The target was a HicB family antitoxin from Lactobacillus, part of a type II toxin-antitoxin system, and the sequence used may represent just one domain of it.

Target sequence: MKSLTYKGYQGNIEEKQDFFFGHVLGLQNTIISYEGRNLKELEKDFRAGIDDYLENCRLQQVEPEKAKYWAQ

Its site combined strands, a loop and a helical face. The strands presented aromatic and polar side chains, the loop carried isoleucines, and the helix was rich in acidic residues. The binder was a nanobody of 113 residues, numbered here sequentially, as is the target.

Starting nanobody: DVQLQASGGGSVQAGGSLRLSCVASQNILGMYNIGWYRQVPGSQRERVALIRFGGTYYAGSVEGRFTISRDNAKNSIYLQMNNLKPEDSAVYYCRALAEGLYWGQGTQVTVSS

A model of the two together, with the target as the first chain:
Amino acid sequence: MKSLTYKGYQGNIEEKQDFFFGHVLGLQNTIISYEGRNLKELEKDFRAGIDDYLENCRLQQVEPEKAKYWAQ
Amino acid sequence: DVQLQASGGGSVQAGGSLRLSCVASQNILGMYNIGWYRQVPGSQRERVALIRFGGTYYAGSVEGRFTISRDNAKNSIYLQMNNLKPEDSAVYYCRALAEGLYWGQGTQVTVSS
């Protein structure tokens, strides 16, 4: 699996030692990071990070940042 | 470049408390995802606590006992650990994530029964 996609966001996958991690690509002002001990946990954390971000935006009544490639 | 240094570890008996500190070498205002992680030798690092988008999140094993916070005036991030258990013994690390990973050097926490 080379990248992750969820609700229009794309994230990378990096592996180091005993864990996987990454961050959502194309955002300039927002950092959504995730990690897991395996790819299944990584994908769960990726989705959770995006859901947490979107819920925070809703509660703060702000529009979520779109990734650069959306704005192109 | 951000350097992080975790400190405040030590030895305590079960039921005790410790407060860990993580001092950043630079302005941390641009860091949005800040967490505390722990690792027992031979095991993978485990996320213990996270500040993400105005919310705080904890591993189930520490929920209700640990509190993550930040102090912008001191460029510092804290982990208050209460009701410590032997299974909390580990090296604790702080992490900041921008477009790259920044890890602090670890601080040892040892909880004896």

All structures, and every rise or fall in binding, were predicted by computation and never checked by experiment. Each variant carried substitutions in the nanobody and was compared with the working design, the best one found up to that point. At first this was the starting sequence, which the model could not place reliably on the target.

The first variant combined R52E in CDR2 with L97N in CDR3 and was less likely to bind, by the model. One substitution reversed a positive charge, and the other made a hydrophobic side chain polar. Neither parent nor variant had a dependable pose, so the loss could not be traced to contacts.

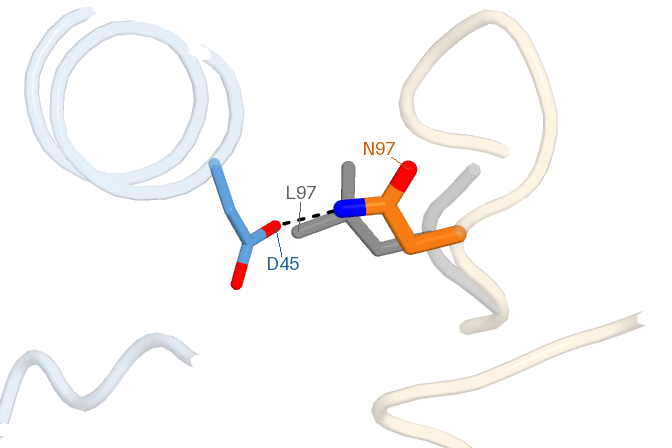
L97N is shown near target D45, with the old side chain in gray, the new one in orange and the target's residues in blue. Only one of the repeated predictions is pictured each time, with dashes for its possible hydrogen bonds; the text counts only contacts that most of the models share.

Pairing R52L with R95Y in CDR3 also gave a predicted loss. The placement stayed uncertain, although removing positive charges might be expected to hurt against an acidic surface.

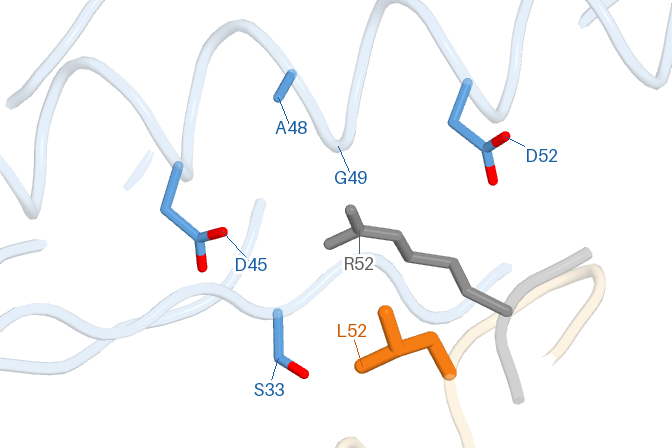
R52L is shown with target S33, D45, A48, G49 and D52.

R52N on its own lowered the predicted chance of binding. There was still no pose to interpret, but the result suggested that a short, neutral amide could not stand in for the long, charged arginine.

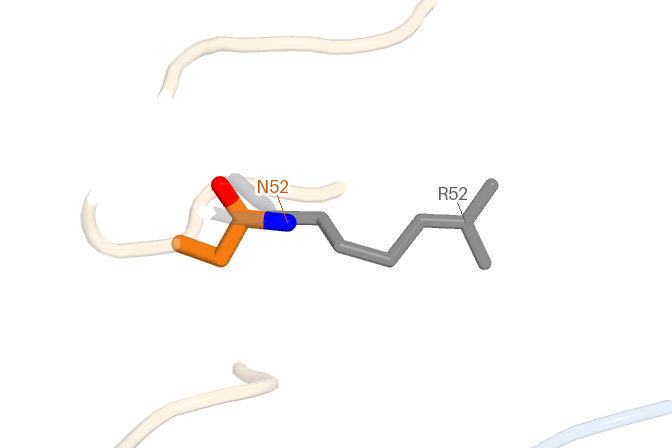
R52N is shown in close-up, with no target residue near enough to draw.

With F53A in CDR2, the model again predicted a loss. Alanine removed the aromatic ring and most of the hydrophobic surface at this position, though no reliable contacts were available to show what the ring had done.

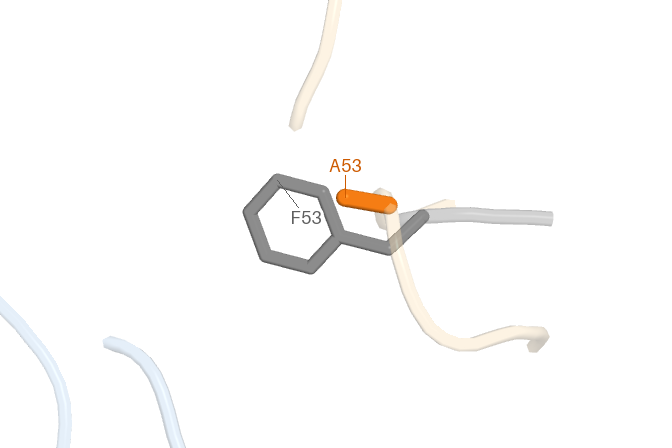
F53A is shown in close-up, with no target residue within drawing range.

E99R in CDR3 brought a predicted gain, and the variant became the working design. For the first time the nanobody took up a well-defined position. Its R99 lay against target H23 and I31 and formed a hydrogen bond with the backbone of target L27. Arginine can do both jobs, having a hydrocarbon stem and a tip that donates hydrogen bonds. Exchanging a negative charge for a positive one may also have eased the approach to the acidic site.

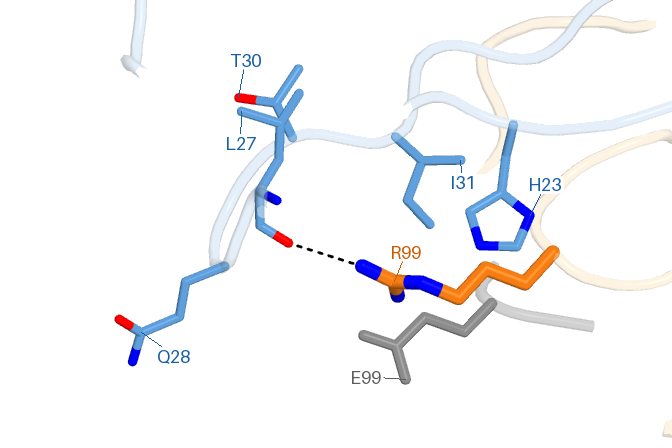
E99R is shown with target H23, L27, Q28, T30 and I31.

Combining N33S in CDR1 with F53T made the nanobody much less likely to bind, by the model. In the working design, N33 hydrogen-bonded to target S33, including its backbone, while F53 rested against target I32, D52, Y53 and N56. The variant had no settled pose. Both replacements were smaller and may have fallen short of these partners, but their effects could not be separated.

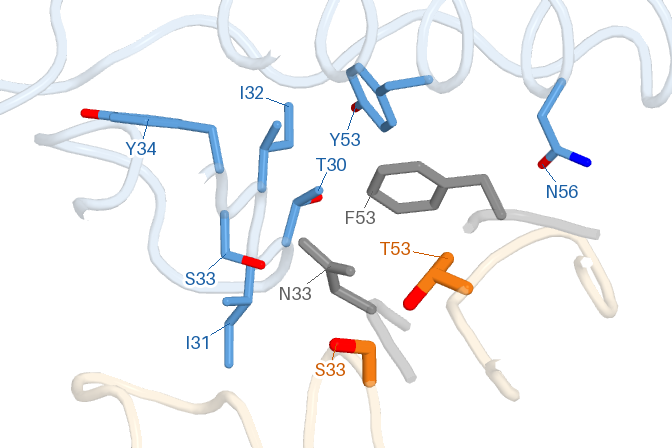
N33S and F53T are shown with target I32, S33, Y53, N56 and their neighbors.

L97Y produced a predicted loss. The nanobody's L97 had fitted against F21, S33, Y34 and E35 on the target's strands, with its backbone hydrogen-bonded to target S33. With tyrosine, the model could no longer place the binder. A rigid ring probably suited this space less well than the branched leucine.

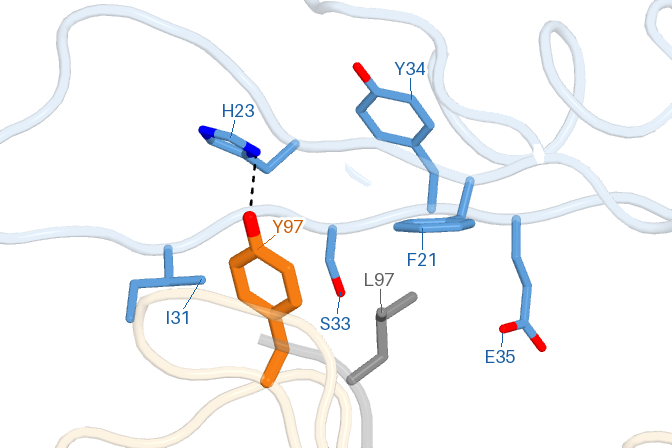
L97Y is shown with target F21, S33, Y34 and E35.

For F53D, the predicted loss was large, and the defined pose disappeared. Aspartate offered little surface to replace the ring's packing on target I32 and Y53, and it would have put a negative charge near target D52. Together with the alanine and threonine results, this pointed to a need for hydrophobic bulk at binder position 53.

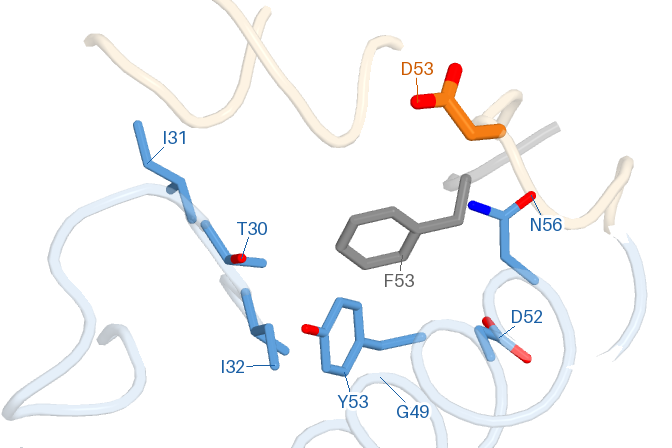
F53D is shown with target I32, D52, Y53 and N56.

A variant carrying Y57I in CDR2 and L97F was far less likely to bind, by the model, and lacked a reliable pose. The nanobody's Y57 had leaned on target D52 and hydrogen-bonded to it, and isoleucine has no hydroxyl for such a bond. Phenylalanine, like tyrosine before it, put a ring where L97 had met the strands. Either change could have contributed.

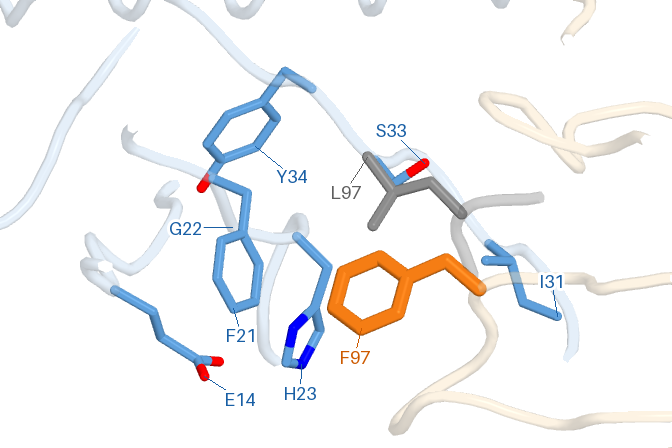
L97F is shown with target F21, H23, I31, S33 and Y34.

N33H together with R52T led to a predicted loss and an uncertain placement. In the working design, the nanobody's R52 formed salt bridges with target D45 and D52 and lay over target G49, whose lack of a side chain leaves room on the helix. Threonine had neither that reach nor that charge. Histidine may also have disturbed the hydrogen bonding to target S33.

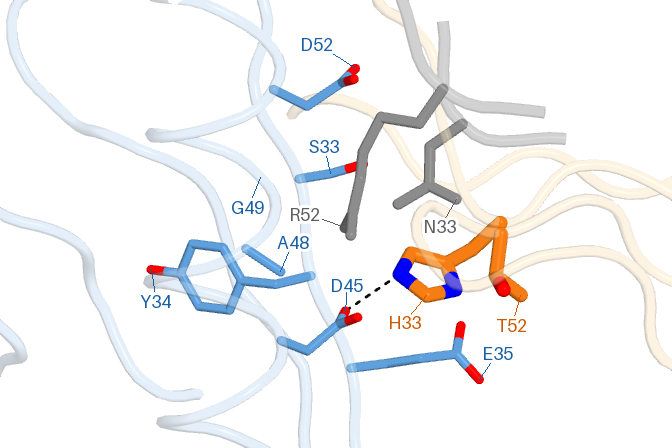
N33H and R52T are shown with target S33, D45, G49 and D52.

The pair N33Q and R52D caused a large predicted loss, again without a dependable pose. Glutamine kept the amide that had bonded to target S33 but moved it one carbon farther out. Aspartate replaced the partner of target D45 and D52 with a like charge. Repulsion was a plausible cause, although the pairing left its share unknown.

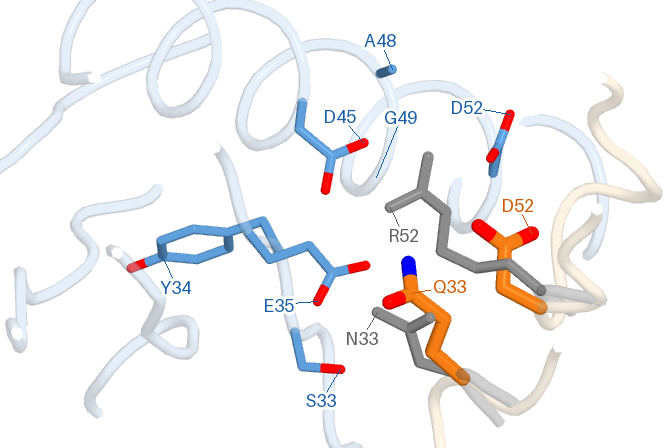
N33Q and R52D are shown with target S33, E35, D45 and D52.

When N33F was combined with R99Q, the nanobody was less likely to bind, by the model, and its position became unclear. A phenylalanine side chain could not hydrogen-bond to target S33. Glutamine, shorter than arginine and uncharged, may have been a poorer match for target H23, I31 and the L27 backbone. Binder position 33 was never changed alone, so its importance remained an inference.

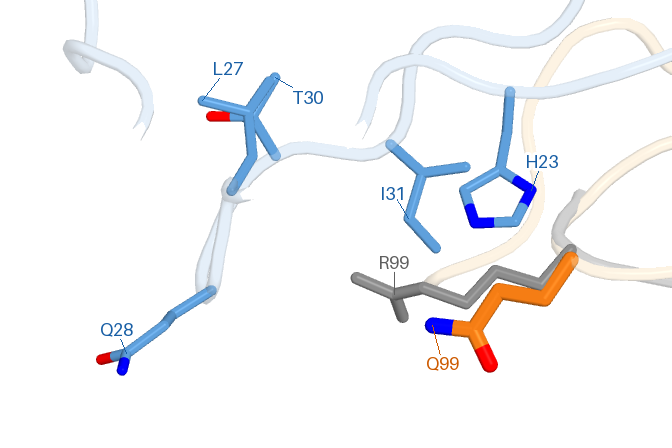
R99Q is shown with target H23, L27 and I31.

G55K in CDR2 and A98G in CDR3 together gave a predicted gain, and both passed into the working design. The nanobody's G55 had made no lasting contact, whereas K55 formed a salt bridge with target D52. Its A98 had rested on target I31, while G98 only brushed target G22, H23, I31 and S33. The added charge was an appealing explanation, but glycine could also have relaxed the loop.

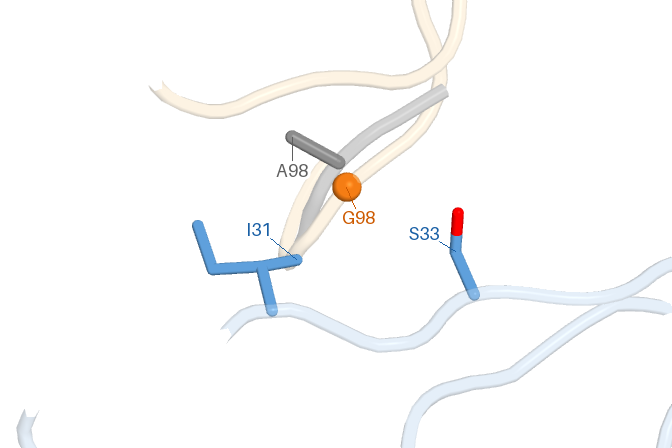
A98G is shown with target I31 and S33.

M31T in CDR1 left predicted binding about the same and was not kept. Threonine lay against target I31 just as methionine had, suggesting that this contact did not require a long side chain.

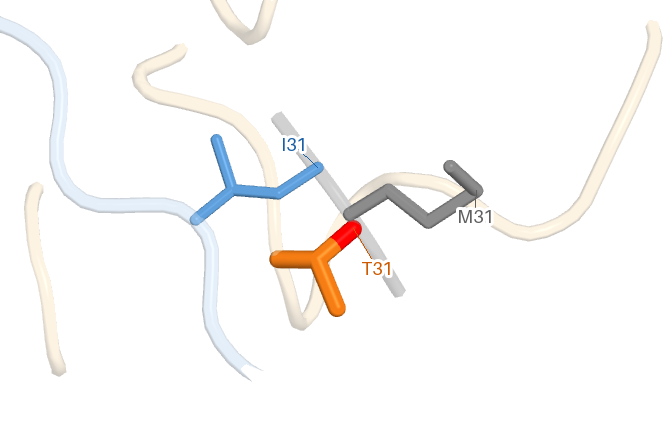
M31T is shown with target I31.

G98I likewise made no clear difference in the model, so glycine stayed. Isoleucine replaced the glancing contacts with packing on target I31. Elsewhere, binder N33 gained a hydrogen bond to the backbone of target S33 as binder R52 lost one, and binder R52 and L97 added packing on target A48 and E35, respectively. Position 98 evidently tolerated quite different sizes, and extra packing did not guarantee improvement.

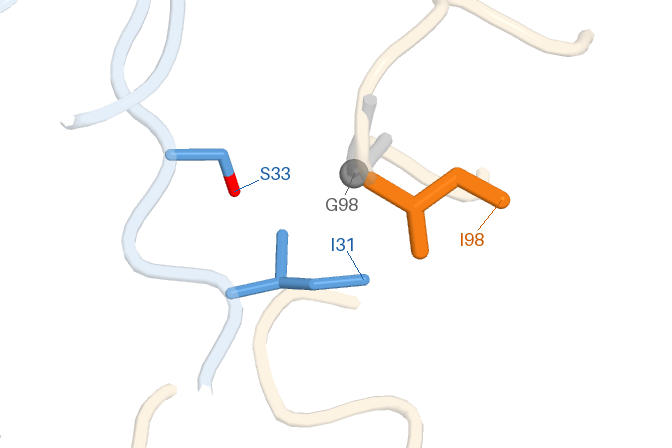
G98I is shown with target I31 and S33.

With Y32Q in CDR1 and G54N in CDR2, the nanobody was more likely to bind, by the model, and this became the working design. Neither original residue had held a consistent contact. Binder Q32 now grazed target I31, and binder N54 grazed target D52, E55, N56 and L59. The nanobody's N33 regained its bond to the backbone of target S33, while its K55 lost the salt bridge to target D52. These modest shifts did not clearly explain the gain or assign it to either substitution.

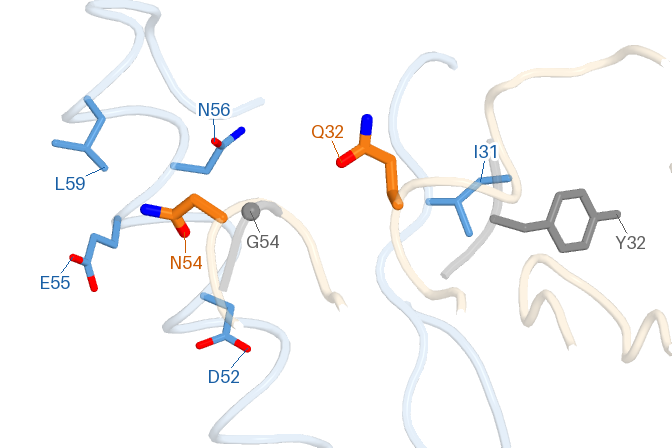
Y32Q and G54N are shown with target I31, D52, E55, N56 and L59.

M31T was then paired with L101E in CDR3, leaving the prediction essentially unchanged, and neither was retained. Binder M31 by now had no stable contact, and threonine only skimmed target I31. Binder L101 had covered target F19 and F21, whereas glutamate kept only F21. Among other shifts, binder K55 recovered its salt bridge to target D52, binder Y37 packed against target E35, and binder N33 traded a hydrogen bond to target S33 for packing. Small gains and losses may have cancelled.

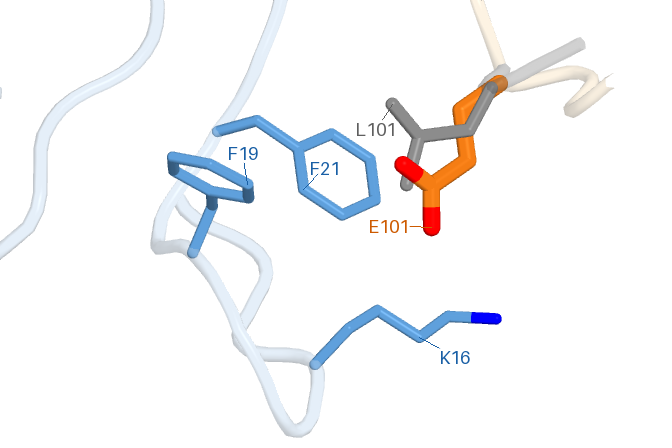
L101E is shown with target K16, F19 and F21.

R52S alone resulted in a large predicted loss. The nanobody's arginine had bridged to target D45 and D52, lain over target G49 and hydrogen-bonded to the backbone of target S33. Serine managed only a hydrogen bond to target D52. The damage extended into CDR3, where R99 lost its packing on target I31 and L101 its packing on target F21. Arginine thus appeared to anchor the wider interface, consistent with the predicted loss in every variant that replaced it.

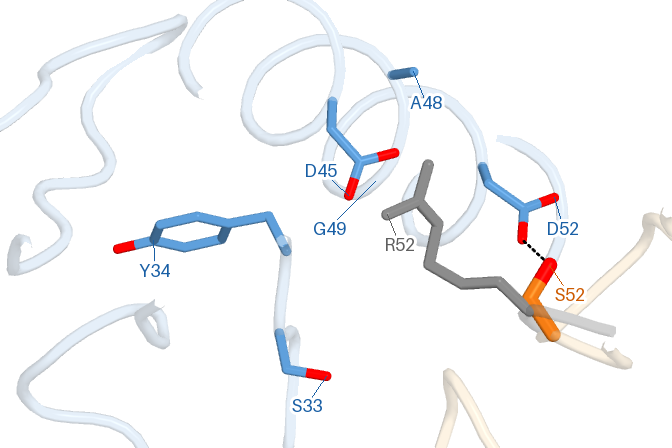
R52S is shown with target S33, D45, G49 and D52.

Restoring the original glycines with N54G and K55G made binding less likely, by the model. Binder N54 had lightly touched the helix, and binder K55 had lain against target D52 while forming a salt bridge with target E55. Neither glycine kept a regular contact, and binder R52 lost its bond to the backbone of target S33. New framework contacts, including a salt bridge from binder R47 to target D45, did not compensate. The result supported keeping N54 and K55 as a pair, without showing which mattered more.

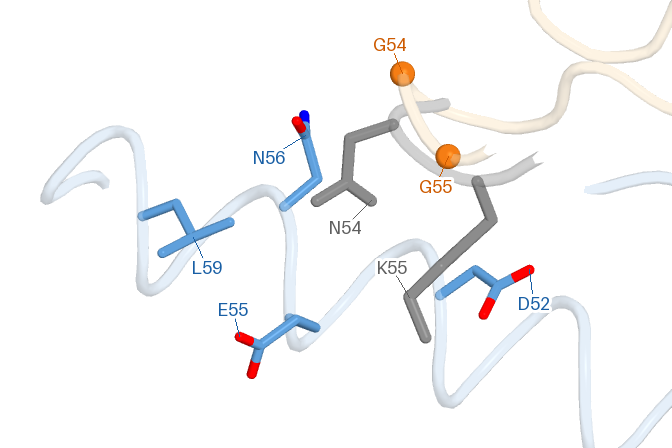
N54G and K55G are shown with target D52, E55, N56 and L59.

The best design overall therefore carried Y32Q, G54N, G55K, A98G and E99R. It was far more likely to bind than the starting nanobody, by the model, although its interface was predicted with only moderate confidence.

Final nanobody: DVQLQASGGGSVQAGGSLRLSCVASQNILGMQNIGWYRQVPGSQRERVALIRFNKTYYAGSVEGRFTISRDNAKNSIYLQMNNLKPEDSAVYYCRALGRGLYWGQGTQVTVSS

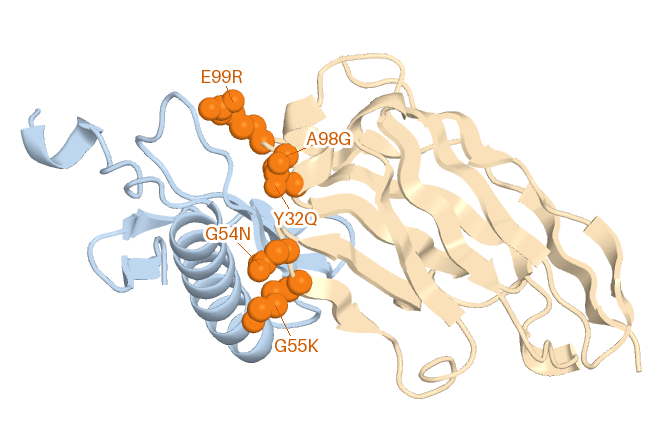
The final complex is shown with the target in pale blue, the binder in pale orange and the side chains that differ from the start as orange spheres.

Against the target's acidic helix, the predictions favored long, positively charged side chains. The best-supported was binder R52, spanning target D45 and D52, with K55 reaching target E55 and Y57 offering a hydroxyl to target D52. Beside them, binder position 53 called for a large hydrophobic group such as phenylalanine against target I32 and Y53.

Along the strands and loop, the predictions favored leucine at binder position 97, arginine at 99 to meet target H23, I31 and the L27 backbone, and, less certainly, asparagine at 33 to hydrogen-bond with target S33. Binder Y37, R47 and R95 supplied polar and charged partners for target E35, though none was tested alone. Binder positions 31 and 98, and probably 101, allowed more freedom. The changes to avoid, by the model, were short, neutral or acidic replacements for R52, small or charged residues in place of F53, aromatic rings at 97, glutamate at 99, and a return to glycine at both 54 and 55.